Mutational analysis of a minibinder against a DUF1825 domain-containing protein

The target is a DUF1825 domain-containing protein, and the sequence used here may be only one domain of it. The site lies mostly on helices and mixes aromatic and aliphatic side chains with polar and charged ones.

Target sequence: MSNFFKSEQVQENLQDIFDTYQEIASMTSQLGRMNKEEKLEHIEDCKVLIDKQKTFYGRLCLAASEDSEAADMKTRINALSQAFGYRDLAECMEAMVETLEQAAQREVDGD

The starting design is a helical minibinder of 79 residues: NKYLTKEEVLEKIEKFAKEVKELYENGEAEKIIEKAKEFAKSIKAEDPEVLWQARINVVIALLEAITQESMKAFEEKNQ

Predicted complex (target, then binder):
Amino acid sequence: MSNFFKSEQVQENLQDIFDTYQEIASMTSQLGRMNKEEKLEHIEDCKVLIDKQKTFYGRLCLAASEDSEAADMKTRINALSQAFGYRDLAECMEAMVETLEQAAQREVDGD
Amino acid sequence: NKYLTKEEVLEKIEKFAKEVKELYENGEAEKIIEKAKEFAKSIKAEDPEVLWQARINVVIALLEAITQESMKAFEEKNQ
């Protein structure tokens, strides 16, 4: 029996990720109208979302050693990340953060 | 090797966002990733505003694909 998918913490984690993603995605039409401070704030919001995903992935990785359904989910998510050219989701998230930090640095530098 | 104009890159960004939304609604996370990969390779621009929009759209598409796959797998396992 898989307790990972029945966990209230995991359900809340995923719901929080989805809600945060929806808020961020709703700002897509505004990207070209953002000033420096708005861009930096949006970048930080994206990084917060990635932090929530890191928490979820960490829980998933811990559960995968004892839960075959969690292991299957981990494998599928990592296969998705590999299609994008990363070893796993952890490397993909690091690349996303690096992209966001480069964008933030350009704003600070005034480029 | 050719340079895209600012307008051409912004048009590609808008098309990409539309395609991602449609793929998300259809539950096709794998295709979102493929589109994001192709889009990221197709964008060559030096305009900071264009780069800003392109980079953020790629990140958002990846986040959407990961979120969709996580929710789908969670629902399938929770049946």

Nothing here is measured; all structures and outcomes are computed predictions. The starting design has no reliably modelled position on the target. Each mutant is made from, and compared with, the working design, meaning the best design so far. All mutations are in the binder.

The first mutant changes glutamate 30 to aspartate in helix 2 and glutamate 64 to methionine in helix 3, and the predicted effect is negative. One acidic side chain is shortened and another becomes hydrophobic, but neither design docks reliably enough for contacts to explain the result.

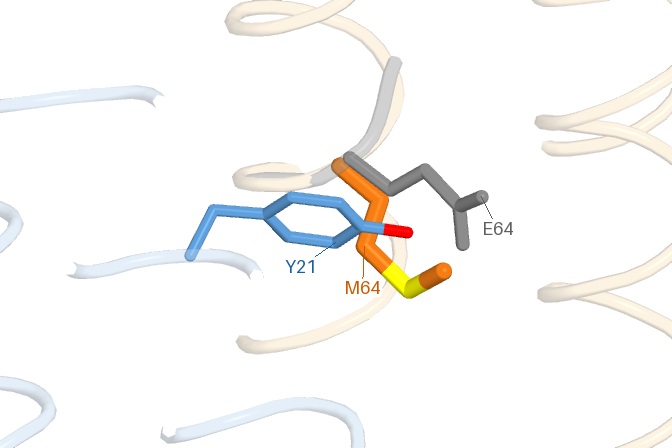
Glutamate 64 to methionine is shown with target Tyr21, the old side chain in gray, the new one in orange and the target residue in blue. Throughout, dashed lines are the polar contacts of just the one model drawn; the description keeps to bonds found in a majority of the models.

Changing tyrosine 24 to phenylalanine in helix 1 and glutamate 69 to isoleucine in helix 3 weakens predicted binding. The binder gives up a hydroxyl and a charge, and its placement remains uncertain.

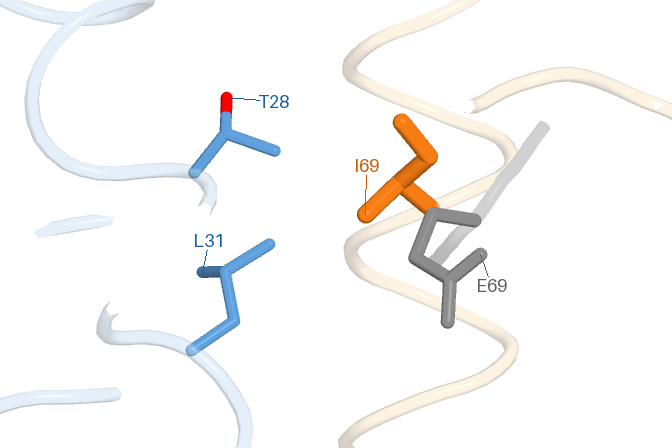
Glutamate 69 to isoleucine is shown with target Thr28 and Leu31, the old binder overlaid on the new pose.

Alanine 29 to methionine in helix 2, with lysine 77 to methionine in helix 3, leaves predicted binding about the same. These flexible hydrophobic side chains produce no well-defined interface, and the starting design is retained.

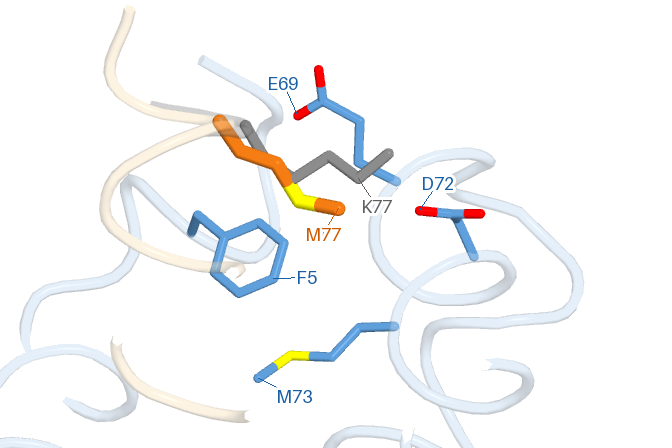
Lysine 77 to methionine is shown with target Phe5, Glu69, Asp72 and Met73.

For alanine 36 to serine in helix 2 and isoleucine 66 to threonine in helix 3, the predicted effect is negative. Both put a hydroxyl where the side chain was nonpolar, though without a trustworthy complex the cause is unclear.

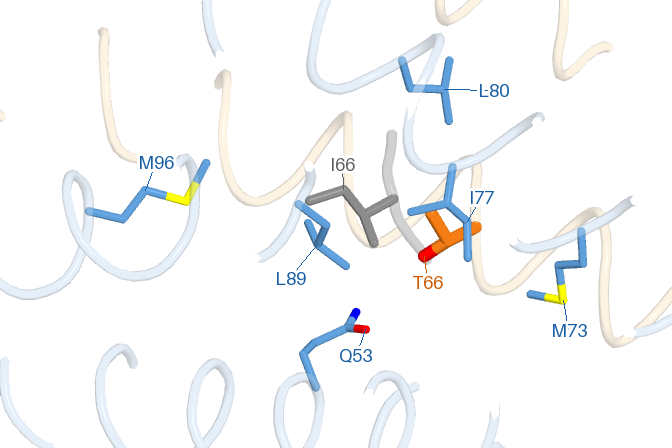
Isoleucine 66 to threonine is shown with target residues including Ile77, Leu80, Leu89 and Met96.

Isoleucine 60 to asparagine and glutamate 76 to asparagine, both in helix 3, have an essentially neutral predicted effect. Small amides replace a hydrophobic and an acidic side chain without settling where the binder sits, and neither is kept.

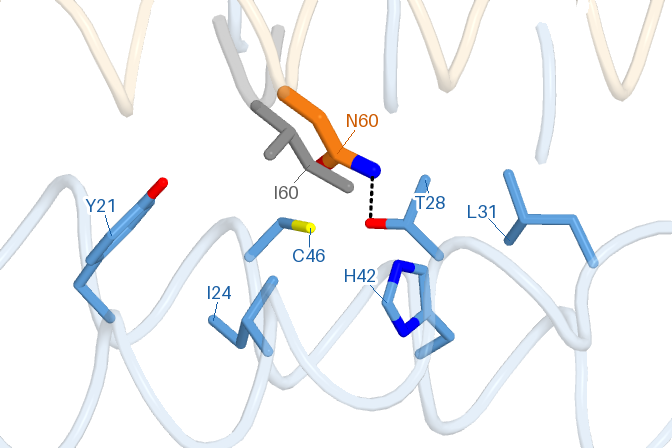
Isoleucine 60 to asparagine is shown with target residues including Tyr21, Ile24, Thr28 and Leu31.

Predicted binding is weaker with tyrosine 24 to arginine in helix 1 and glutamine 53 to asparagine in helix 3. An aromatic ring gives way to a positive charge and an amide is shortened, again with no dependable contacts to interpret.

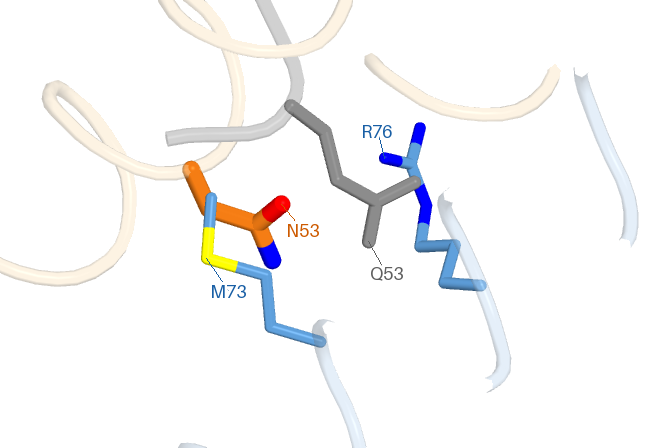
Glutamine 53 to asparagine is shown with target Met73 and Arg76, the old binder overlaid on the new pose.

Proline 48 to tyrosine and valine 58 to phenylalanine make little difference to predicted binding. Adding these aromatic rings to helix 3 leaves the docking unresolved, so the starting sequence remains the working design.

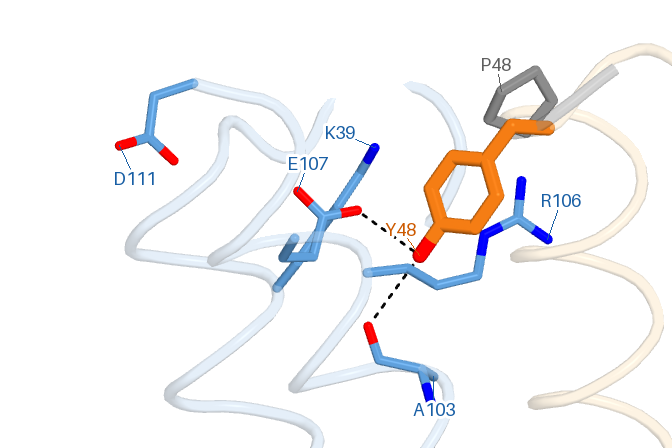
Proline 48 to tyrosine is shown with target residues including Lys39, Ala103 and Arg106.

Alanine 17 to lysine in helix 1, together with proline 48 to glutamate in helix 3, has a positive predicted effect. The binder now takes a defined position. Its Lys17 lies against target Thr28 and hydrogen bonds to that residue's backbone, a role suited to a long side chain ending in an amine. Binder Glu48 only grazes target Arg106, although their charges are complementary. Either mutation could be responsible, and both enter the working design.

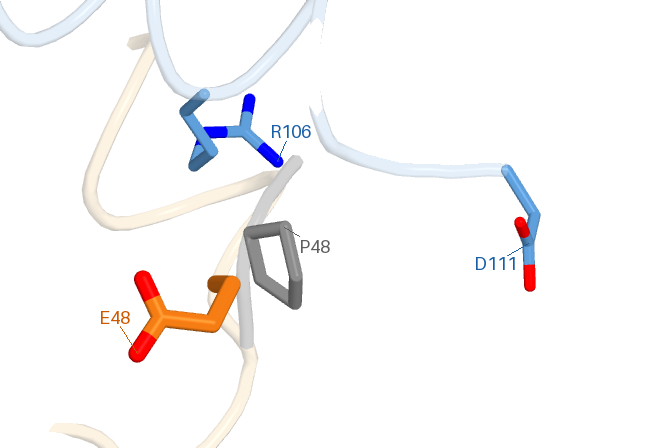
Proline 48 to glutamate is shown with target Arg106 and Asp111.

The next mutant combines alanine 29 to valine, glutamine 53 to arginine and lysine 72 to glutamine, and predicted binding is far weaker. In the working design, binder Ala29 rests on target Leu80, binder Gln53 brushes target Leu31 and Gly32, and binder Lys72 in helix 3 sits near the similarly charged target Arg76. Removing that repulsion might be expected to help, yet the defined binding mode is lost. Crowding at position 29 or 53 is one possible cause.

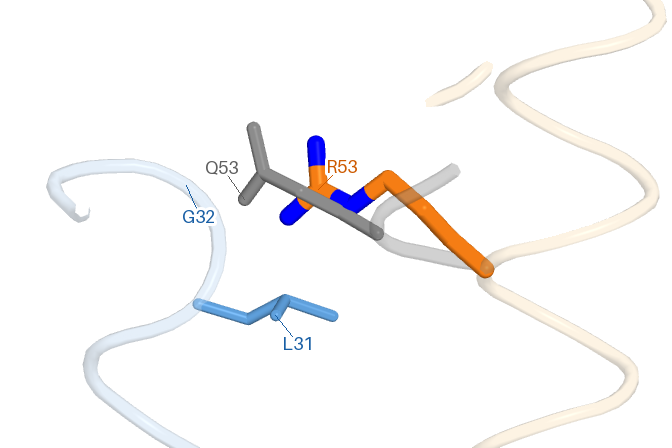
Glutamine 53 to arginine is shown with target Leu31 and Gly32.

Alanine 29 to methionine, now paired with isoleucine 56 to leucine in helix 3, has a strongly negative predicted effect. The original residues contact target Leu80 and Leu31, respectively, whereas the mutant cannot be placed reliably. Methionine may be too large beside target Leu80, a cost that would have been hidden earlier when there was no defined interface to lose. The altered branching at position 56 could also be responsible.

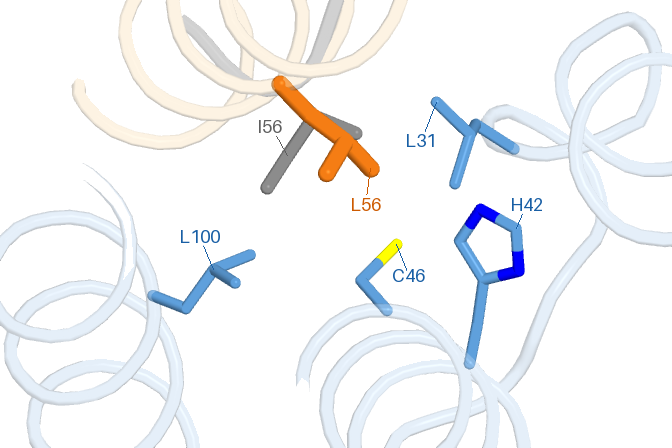
Isoleucine 56 to leucine is shown with target Leu31, His42, Cys46 and Leu100.

With glutamate 64 to arginine and lysine 77 to alanine, predicted binding is far stronger. Binder Arg64 lies against target Tyr21 and hydrogen bonds to it, as the glutamate did. Binder Ala77 settles against target Phe5 and Glu69, where the lysine had no consistent contact, which suggests that a small side chain lets this end of helix 3 approach the target. Elsewhere, binder Glu49 is no longer close to the like-charged target Glu107, although binder Leu63 loses contact with target Ile50 and binder Thr67 loses a hydrogen bond to target Gln53. The contributions cannot be separated, and both mutations are carried forward.

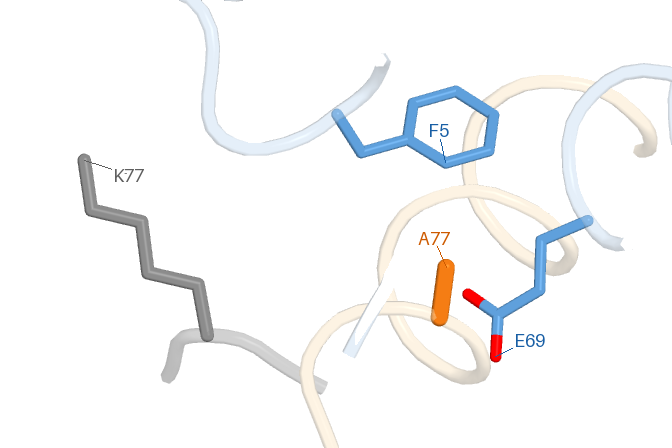
Lysine 77 to alanine is shown with target Phe5 and Glu69, the old binder overlaid on the new pose.

Asparagine 57 to histidine and alanine 73 to methionine, both in helix 3, make predicted binding much weaker. Binder His57 rests on target Thr28, where the asparagine only skimmed Thr28 and Leu31. The new methionine keeps the alanine's contact with target Met73 and also reaches target Arg76. However, binder Glu69 stops packing against that arginine, and binder Ala77 parts from target Glu69. The larger side chains may displace their neighbours, outweighing any benefit as binder Glu76 moves away from the acidic target Asp72.

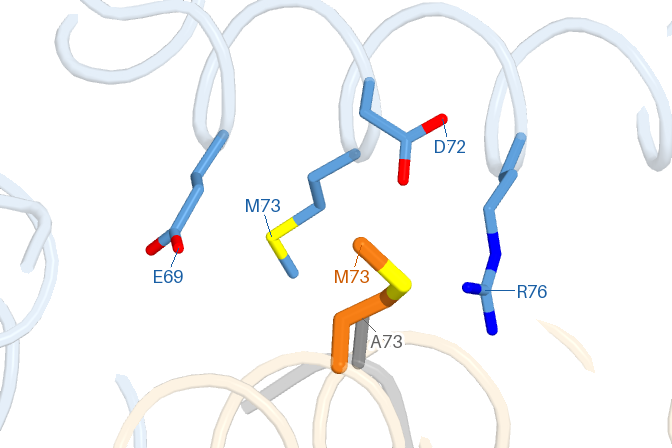
Alanine 73 to methionine is shown with target Glu69, Asp72, Met73 and Arg76.

Tyrosine 24 to phenylalanine, alanine 29 to tyrosine and glutamate 76 to lysine together have a large negative predicted effect. Binder positions 24 and 29 lose their respective contacts with target Tyr21 and Leu80. Binder Glu76, though near target Asp72, forms a salt bridge with target Arg76; lysine cannot replace it and only brushes target Glu69. Binder Trp52 and Gln53 gain contacts around target Leu31, while binder Val58, Val59 and Glu69 lose their packing against target Phe84, Met96 and Arg76, respectively. This suggests a shift of the whole interface that cannot be assigned to one mutation.

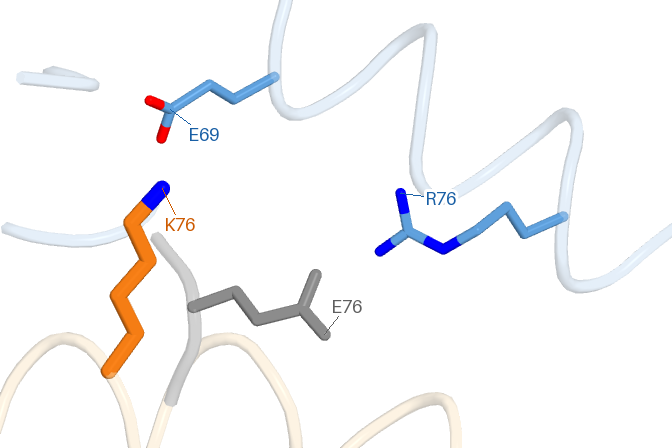
Glutamate 76 to lysine is shown with target Glu69 and Arg76.

When isoleucine 33 to tyrosine in helix 2 is combined with asparagine 57 to alanine, predicted binding is far weaker. Binder Ile33 fits a hydrophobic patch of target Leu80, Ala83 and Phe84. The tyrosine loses Ala83, and the alanine at 57 makes no lasting contact. Binder Ala29 and Glu30 also leave target Leu80, so the bulky ring plausibly props helix 2 away. Binder Thr67 regains its hydrogen bond to target Gln53, but binder Glu49 again approaches target Glu107, and binder Glu69 no longer lies against target Arg76.

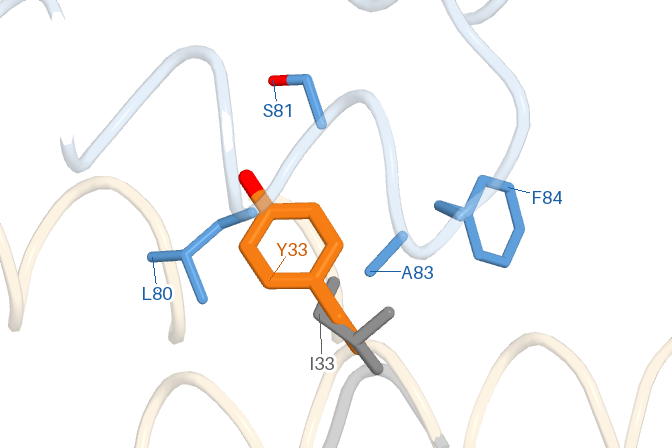
Isoleucine 33 to tyrosine is shown with target Leu80, Ser81, Ala83 and Phe84.

A mutant carrying tryptophan 52 to methionine, phenylalanine 74 to tyrosine and asparagine 78 to glutamine, all in helix 3, shows stronger predicted binding. The tryptophan contacts target Ala103, whereas the methionine lies across target Gln102, Ala103 and Arg106, perhaps because a flexible chain follows the helix surface better than a rigid ring. Binder Tyr74 keeps the contacts with target Phe5, Gln11 and Leu14, and binder Gln78 keeps that with target Met1. Position 52 changes most visibly but is not tested alone. All three mutations join the working design.

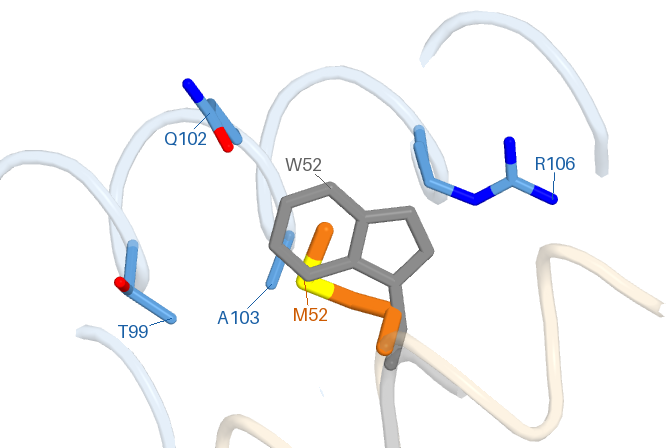
Tryptophan 52 to methionine is shown with target Thr99, Gln102, Ala103 and Arg106.

For glutamate 48 to leucine and valine 59 to leucine in helix 3, the predicted effect is strongly negative. Binder Glu48 by now forms a salt bridge with target Arg106, which the uncharged leucine scarcely contacts. Binder Leu59 meets target Met96, Thr99 and Leu100 just as the valine does, while binder Ile56 loses target Ala103 and binder Arg55 gains target Thr99. The lost charge pair, the extra bulk at 59 or both may account for the decline.

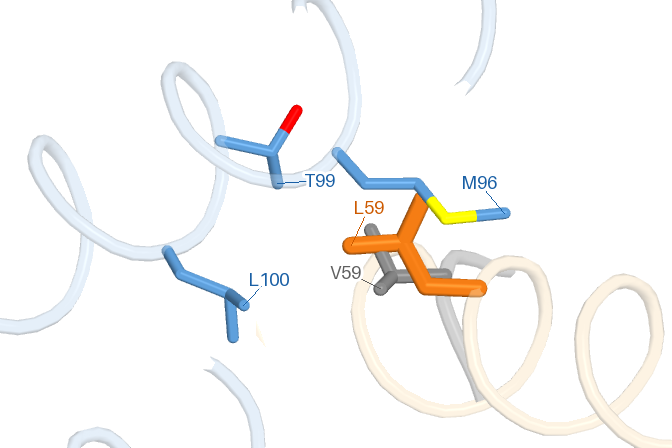
Valine 59 to leucine is shown with target Met96, Thr99 and Leu100.

Leucine 63 to asparagine and tyrosine 74 to serine, also in helix 3, weaken predicted binding greatly. Binder Leu63 contacts target Leu49 and Met96; the asparagine keeps Leu49 and hydrogen bonds to target Gln53, but gives up Met96. The serine hardly reaches target Phe5, Gln11 and Leu14, which the ring covered. Among other rearrangements, binder Ala36 and Thr67 leave target Phe84 and Tyr21, while binder Ile60, Ser70 and Ala73 find new partners. The new contacts apparently do not repay the lost hydrophobic burial.

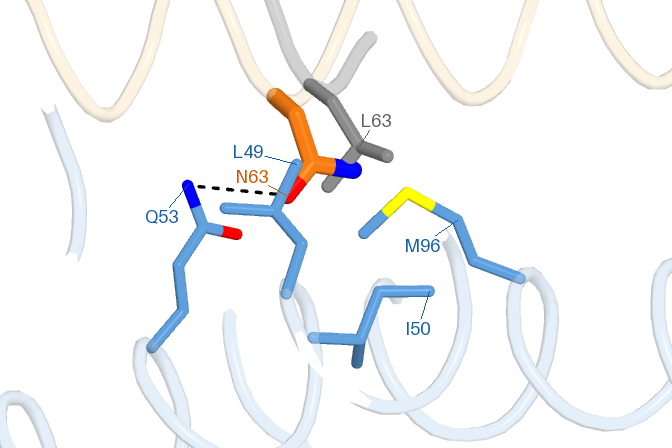
Leucine 63 to asparagine is shown with target Leu49, Ile50, Gln53 and Met96.

The best design overall carries alanine 17 to lysine, proline 48 to glutamate, tryptophan 52 to methionine, glutamate 64 to arginine, phenylalanine 74 to tyrosine, lysine 77 to alanine and asparagine 78 to glutamine. Its predicted binding is far stronger than that of the starting design, and its interface is modelled with confidence.

Final sequence: NKYLTKEEVLEKIEKFKKEVKELYENGEAEKIIEKAKEFAKSIKAEDEEVLMQARINVVIALLRAITQESMKAYEEAQQ

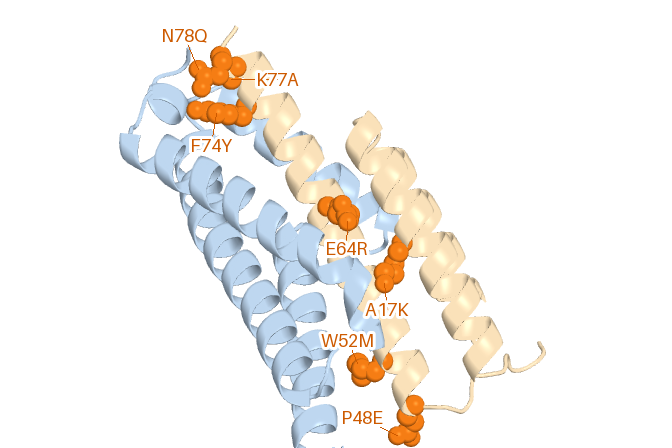
The final complex is shown with the target in pale blue, the binder in pale orange and the side chains that differ from the start as orange spheres.

The predictions favor a binder whose helix 3 lays a hydrophobic face along the target. Binder Ile56, Val58, Val59, Leu62, Leu63 and Ile66 cover target Leu31, Leu49, Phe84, Leu89, Met96 and Leu100. Beside them, helix 2 places compact Ala29, Ile33 and Ala36 on the patch around target Leu80 and Phe84. Toward the ends of helix 3, the favored combination has a flexible methionine at 52, an aromatic ring at 74 against target Phe5 and Leu14, and alanines at 73 and 77. Polar contacts complete the interface: glutamates at 48, 69 and 76 pair with target Arg106 and Arg76, a glutamate at 49 pairs with target Lys39, and the long binder side chains Lys17 and Arg64 hydrogen bond to the target's Thr28 backbone and Tyr21.

The predictions disfavor mutants that enlarge binder positions 29, 33, 59 or 73 in an established interface, remove the negative charge at 48 or 76, or put small polar residues at 63 and 74. Because every mutant carries more than one mutation, these preferences for individual positions remain inferences.